# Substitutions in a nanobody against Cas2

A lysine on a helix of the target, the CRISPR-associated endonuclease Cas2 from Pseudomonadota, lies in the middle of the site this nanobody covers.

Target: MAALLVTYDLNSPGQRHADLLEFLKKTFAWAKLSESSYAISTNKTPAQVFAQLKPYIDKNDQIYVLTLNRPYIGQGKKAVNDWLEQHL

Starting nanobody: QVQLVESGGGLVQSGDSLRLSCTASGRTFSLLIMGWYRQAPGKRRELVADILTDGSTVYADSVKGRFTISRDNTKDTVYLQMNSLKPEDTAVYYCNAYDEETRDQYWGKGTQVTVSS

Folding the sequences together gives this model.
Amino acid sequence: MAALLVTYDLNSPGQRHADLLEFLKKTFAWAKLSESSYAISTNKTPAQVFAQLKPYIDKNDQIYVLTLNRPYIGQGKKAVNDWLEQHL
Amino acid sequence: QVQLVESGGGLVQSGDSLRLSCTASGRTFSLLIMGWYRQAPGKRRELVADILTDGSTVYADSVKGRFTISRDNTKDTVYLQMNSLKPEDTAVYYCNAYDEETRDQYWGKGTQVTVSS
Repeated sequence: MAALLVTYDLNSPGQRHADLLEFLKKTFAWAKLSESSYAISTNKTPAQVFAQLKPYIDKNDQIYVLTLNRPYIGQGKKAVNDWLEQHL
Repeated sequence: QVQLVESGGGLVQSGDSLRLSCTASGRTFSLLIMGWYRQAPGKRRELVADILTDGSTVYADSVKGRFTISRDNTKDTVYLQMNSLKPEDTAVYYCNAYDEETRDQYWGKGTQVTVSS
């Protein structure tokens, strides 16, 4: 298993944003880092996750799937901090 | 602009094979990531297979070992060989092209594949 960051800026969000989030949350263990950034735990590569995300995005959107590795530092909700310690 | 034309869909029986083709025009084909996606009734469109510009492939777990994506850059065509078809594979299959430089994504109109038991 690896931890990936899915981070995005959807130009006309609405239903596409809701559908994207529903997919991520049903498919992967997840932690919400911000309204537009989610950490997920998966055995899939960034390319594989991106291919799954293509139905939800269009030309004007920004979206990146990045591998998360230690070391890291930050602050946030305890549940998110615990998730990162567990999955990174 | 990229135009995508799928062909090869149809009605087959469980266990049969089928080969889908998608011909692209309008951009240099060898620079496009090509893929196949499908949408069954009541479900969302989902990945079936992608083939990157370097020839590496990505498959959905549900089709791995049964389906093979390939490309012929001399004919500007991507193929999906579907073996050991199951009723669960019934869907509209869509060709997808993605240009990493322009971030343009293109979809075909789709071709129906129906697998009867």

All structures and outcomes here come from computer prediction, not from experiment. Numbering is sequential along each chain rather than by an antibody scheme, and residues belong to the binder unless marked as the target's.

That lysine, target Lys54, starts out touching Tyr37, Asp50, Tyr98 and Gln105. Each trial alters the best design so far, called the reference.

## Trial 1: D50N and D104T

Problem: Are D50N in CDR2 and D104T in CDR3 likely to strengthen binding?

Solution: No, they probably weaken it greatly. In the reference, Asp50 forms a salt bridge with target Lys54, and Asp104 forms one with target Lys59. The variant lacks both negative charges, a plausible reason why it finds no reliable binding position.

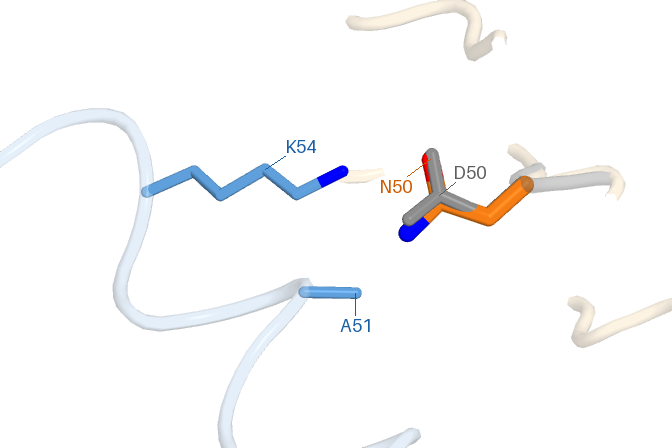
D50N laid onto the earlier pose beside target Ala51 and Lys54, with the old side chain gray, the new one orange and target residues blue. The close-ups each come from a single predicted structure, whose polar contacts are dashed; the text follows the consensus of the predictions, so the two can differ.

## Trial 2: I33Q and D104N

Problem: Keep, cut or indifferent: I33Q in CDR1 with D104N?

Solution: Keep; predicted binding improves, and this becomes the reference. Ile33 only grazes target Lys54, whereas the amide of Gln33 hydrogen-bonds to it. Asn104 gives up the salt bridge with target Lys59, and Tyr37 stops packing on target Ala51. The new bond may outweigh these losses.

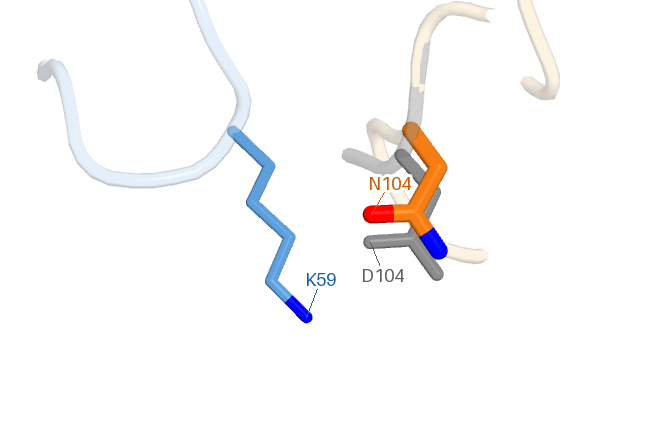
D104N beside target Lys59.

## Trial 3: V58T and Y59N

Problem: How does the variant with V58T and Y59N, both in CDR2, compare with the reference?

Solution: It probably matches the reference, which stays. Thr58 trades valine's packing on target Gln48 for a hydrogen bond, and Asn59 loses a faint contact with target Lys44. Target Lys54 loses its bonds to Gln33 and Asp50 but gains contacts with Asn96 and Trp107, so the changes may cancel.

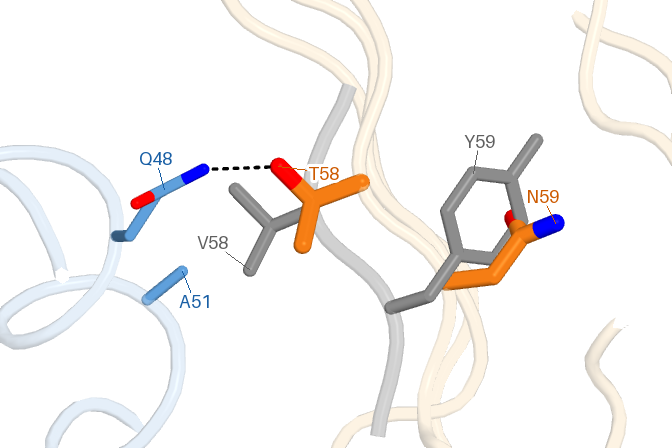
V58T and Y59N with target Gln48 and Ala51.

## Trial 4: Y98R and R103Y

Problem: Are Y98R and R103Y, both in CDR3, likely to strengthen binding?

Solution: No, they probably weaken it. Tyr98 rests against target Phe50 and Lys54; Arg98 keeps only the first contact, and the Gln33 hydrogen bond disappears. Tyr103 packs on target Lys59, which Arg103 hardly reaches. A positive charge near target Lys54 may cost more than that packing adds.

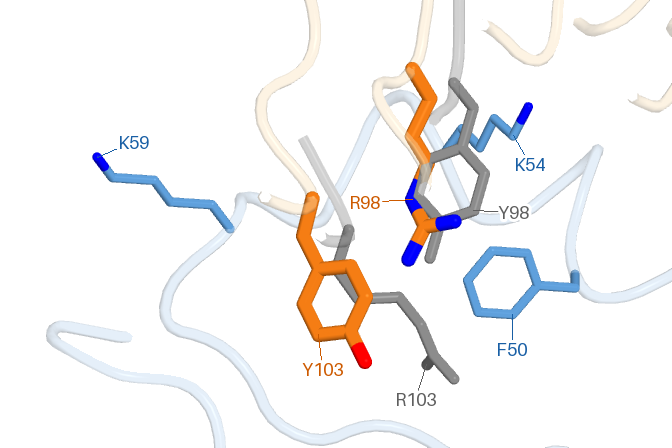
Y98R and R103Y with target Phe50, Lys54 and Lys59.

## Trial 5: D50W and Y98M

Problem: What is the call on D50W with Y98M: keep, cut or indifferent?

Solution: Cut; predicted binding worsens sharply, with no dependable placement on the target. A bulky tryptophan replaces the salt-bridge partner of target Lys54, and methionine replaces the ring lying against that lysine. Either change could be responsible.

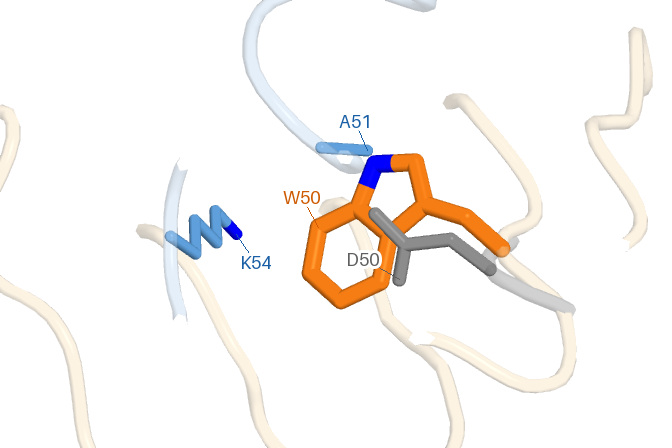
D50W with target Ala51 and Lys54.

## Trial 6: L32P and R103Y

Problem: Evaluate L32P in CDR1 with R103Y against the reference.

Solution: The pair probably outperforms the reference and replaces it. Tyr103 again packs on target Lys59, this time with Tyr98 intact. An uncharged ring plausibly suits a lysine's hydrocarbon stem better than a positive arginine does. Neither Leu32 nor Pro32 makes a lasting target contact, though proline could help by stiffening the loop.

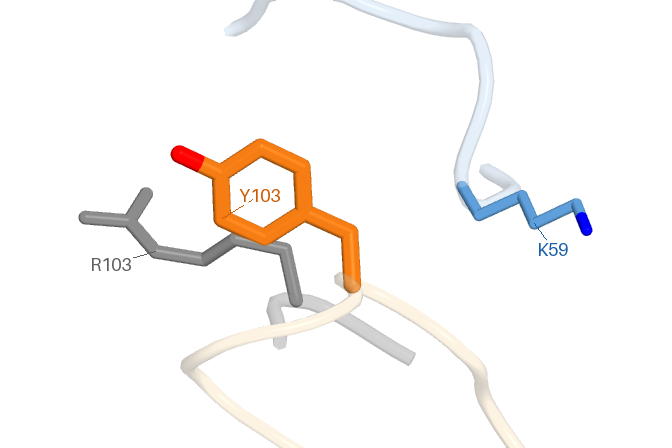
R103Y beside target Lys59.

## Trial 7: Y98W and Q105D

Problem: Are Y98W and Q105D in CDR3 likely to strengthen binding?

Solution: No, they probably weaken it greatly, and the model cannot place the variant with confidence. Gln105 hydrogen-bonds to the backbone of target Lys54 and Ile57. Aspartate is shorter and its side chain cannot donate such bonds, while tryptophan may fit poorly in the space Tyr98 fills.

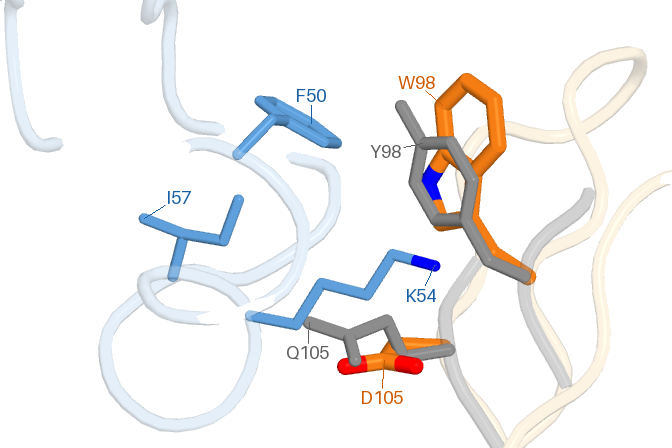
Q105D and Y98W laid onto the earlier pose, with target Phe50, Lys54 and Ile57.

## Trial 8: D50G and N104Y

Problem: Keep, cut or indifferent: D50G with N104Y?

Solution: Cut; predicted binding falls steeply, and no convincing complex emerges. Glycine offers target Lys54 no side chain to pair with. Asn104 merely brushes target Lys59, so the lost Asp50 salt bridge is the likelier cause, although the bulk of Tyr104 could contribute.

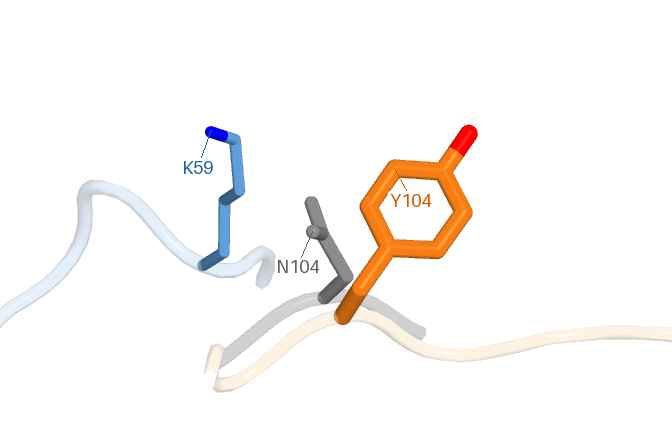
N104Y beside target Lys59.

## Trial 9: Y98W and Y103G

Problem: How does the variant with Y98W and Y103G compare with the reference?

Solution: It probably falls far below it. Trp98 packs on target Phe50 and Lys54 as tyrosine does, while Gly103 loses nearly all contact with target Lys59. That is the visible loss, but glycine may also loosen CDR3, and tryptophan is not cleared.

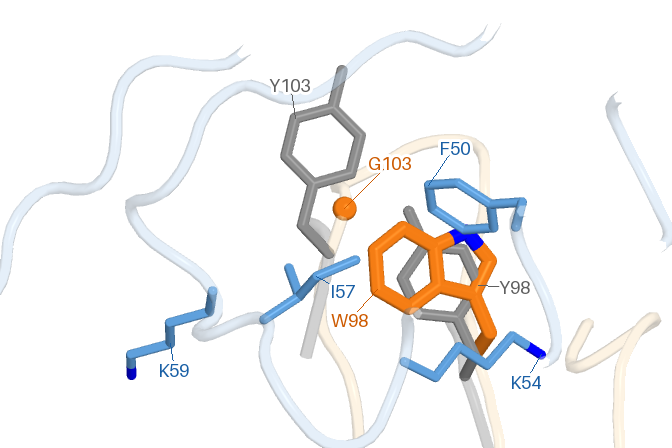
Y98W and Y103G with target Phe50, Lys54, Ile57 and Lys59.

## Trial 10: D50Y and Y98D

Problem: Are D50Y and Y98D likely to strengthen binding?

Solution: No, they probably weaken it greatly. The acid and ring swap places: Tyr50 hydrogen-bonds to target Lys54, and Asp98 takes over the salt bridge. However, position 98 no longer covers target Phe50, Gln33 and Gln105 lose their bonds to target Lys54, and Tyr103 leaves target Lys59. Despite new contacts with target Gln48 and Pro55, a salt bridge from this position appears insufficient.

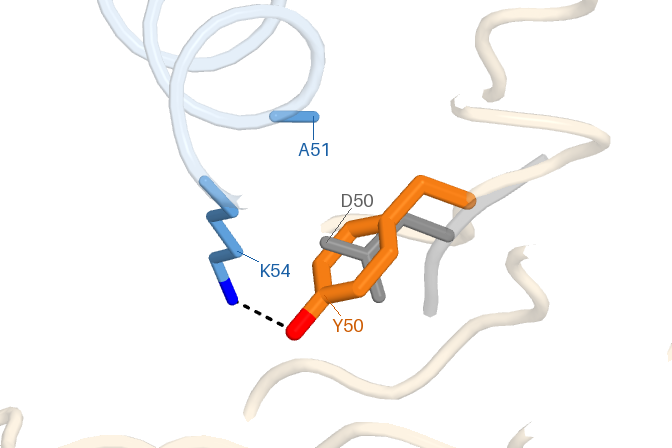
D50Y with target Ala51 and Lys54.

## Trial 11: D50L and Y103T

Problem: What is the call on D50L with Y103T: keep, cut or indifferent?

Solution: Cut; predicted binding is much worse, and the variant's position is uncertain. Leucine resembles aspartate in shape but cannot balance the charge of target Lys54. Threonine may be too short to cover target Lys59 as tyrosine does.

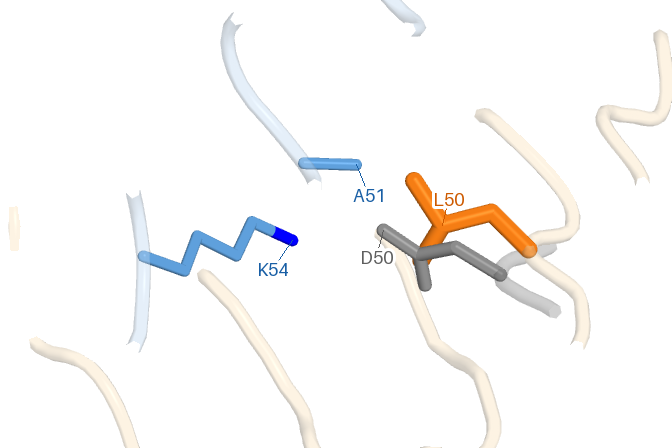
D50L with target Ala51 and Lys54.

## Trial 12: L52H and Y103R

Problem: Evaluate L52H in CDR2 with Y103R against the reference.

Solution: The pair probably underperforms it by a wide margin. His52, like leucine, only skims target Ala47, while Arg103 loses touch with target Lys59. Contacts appear at target Lys44, Ala47 and Gln48, but target Lys54 loses the Asp50 salt bridge, Tyr98 packing and Gln105 hydrogen bond. The binder seems to shift away from its central anchor.

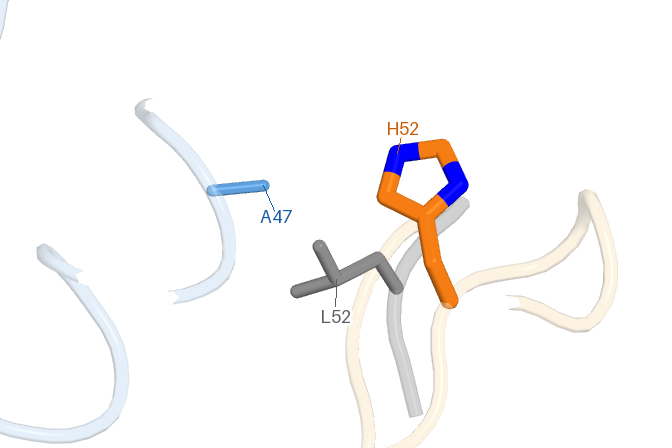
L52H beside target Ala47, with the old binder laid onto the new pose.

## Trial 13: D50T and Y103W

Problem: Are D50T and Y103W likely to strengthen binding?

Solution: No, they probably weaken it greatly, leaving no trustworthy binding arrangement. Threonine is polar but cannot form the salt bridge with target Lys54. Tryptophan keeps a ring at the position facing target Lys59, but its own effect cannot be separated out.

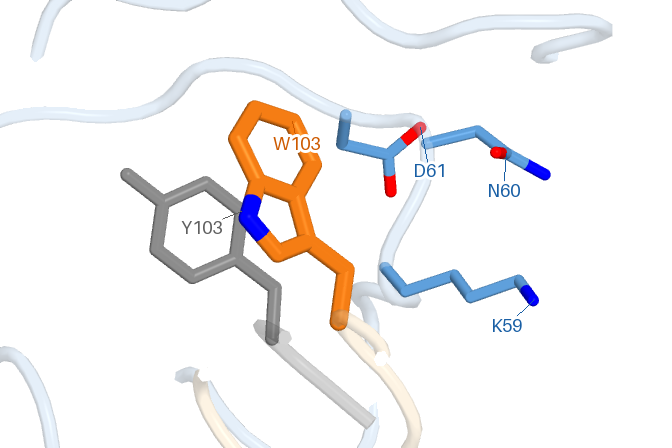
Y103W laid onto the earlier pose, with target Lys59, Asn60 and Asp61.

## Trial 14: Y98E and Q105R

Problem: Keep, cut or indifferent: Y98E with Q105R?

Solution: Cut; predicted binding drops sharply, and the model settles on no clear complex. Glutamate removes the ring covering target Phe50. Arginine replaces a neutral amide that bonds to the target backbone, and may be repelled by target Lys54.

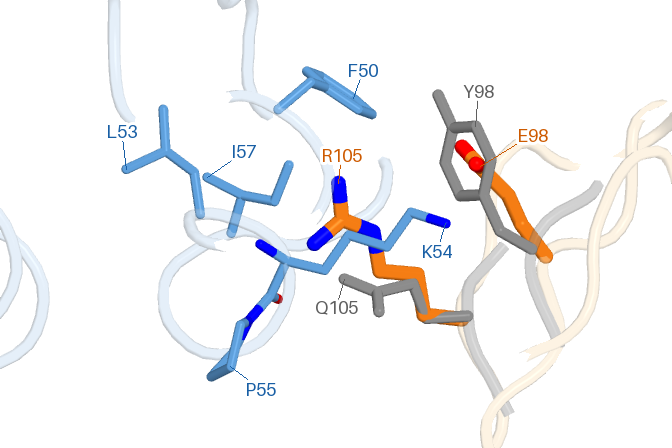
Q105R and Y98E laid onto the earlier pose, with target Phe50, Leu53, Lys54, Pro55 and Ile57.

## Trial 15: Y59P and Y98W

Problem: How does the variant with Y59P and Y98W compare with the reference?

Solution: It probably does far worse. Position 59 has no persistent target contact before or after, and Trp98 retains the packing on target Phe50 and Lys54, so contacts do not explain the result. Proline may distort the backbone, but tryptophan is suspect too, since all three variants carrying it fare badly.

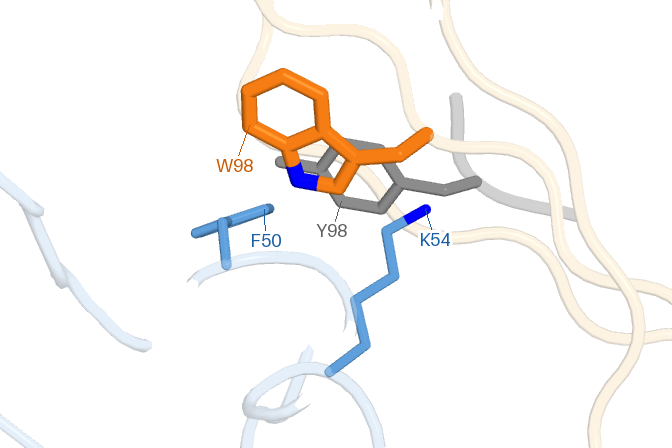
Y98W with target Phe50 and Lys54.

## Trial 16: V58I and N104D

Problem: Are V58I and N104D likely to strengthen binding?

Solution: Yes, likely, and both are kept. Ile58, one carbon larger than valine, packs on target Ala47 as well as Gln48. Asp104 restores the salt bridge with target Lys59, while Asp50 stops packing on target Ala51. Either substitution may supply the gain, and the result hints that Gln33 drives the improvement in trial 2.

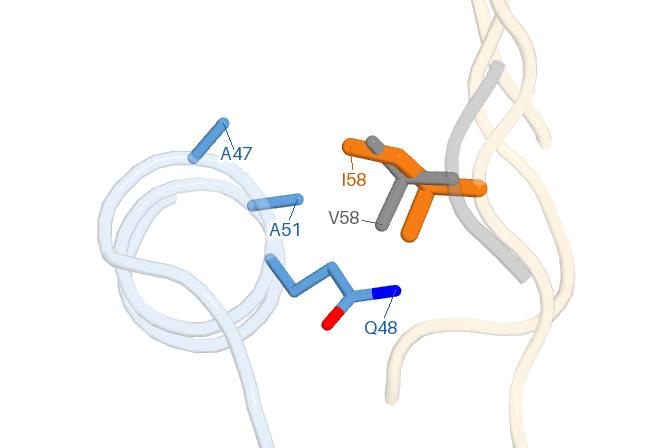
V58I with target Ala47, Gln48 and Ala51.

## The resulting design

The best design carries L32P, I33Q, V58I and R103Y, with position 104 back to aspartate. Its predicted binding is far better than the starting nanobody's, and its interface is modelled with confidence.

Final nanobody: QVQLVESGGGLVQSGDSLRLSCTASGRTFSLPQMGWYRQAPGKRRELVADILTDGSTIYADSVKGRFTISRDNTKDTVYLQMNSLKPEDTAVYYCNAYDEETYDQYWGKGTQVTVSS

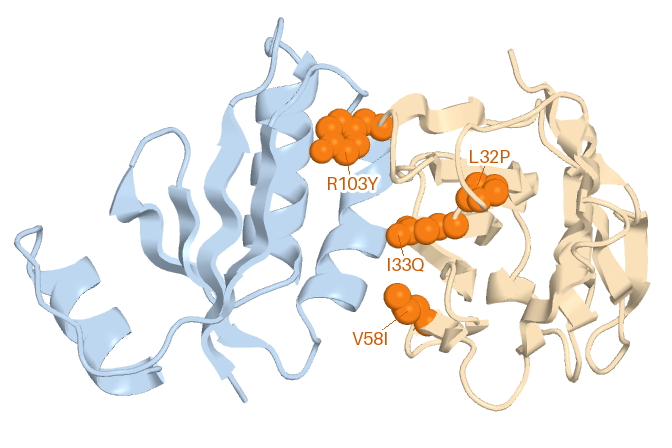
The whole final complex, with the target pale blue, the binder pale orange and side chains that differ from the start as orange spheres.

## What this target wants

The predictions favor surrounding target Lys54 with an acid at 50, a hydrogen-bonding amide at 33, a tyrosine at 98 that also covers target Phe50, and a glutamine at 105 that bonds to the target backbone. For target Lys59 they favor tyrosine at 103 beside aspartate at 104, though that acid appears less essential than Asp50. Isoleucine at 58 suits target Ala47 and Gln48.

The framework contributes contacts that no trial tests. Tyr37, Leu47 and Trp107 lie along the target helix, Arg44 pairs with target Asp19 and Glu22, and Asp61 pairs with target Lys44.

The predictions argue against replacing Asp50, Tyr98 or Gln105, even with another aromatic at 98, and against small or positive side chains at 103. Because every trial pairs two substitutions, these preferences are inferences, best supported at positions 50 and 98.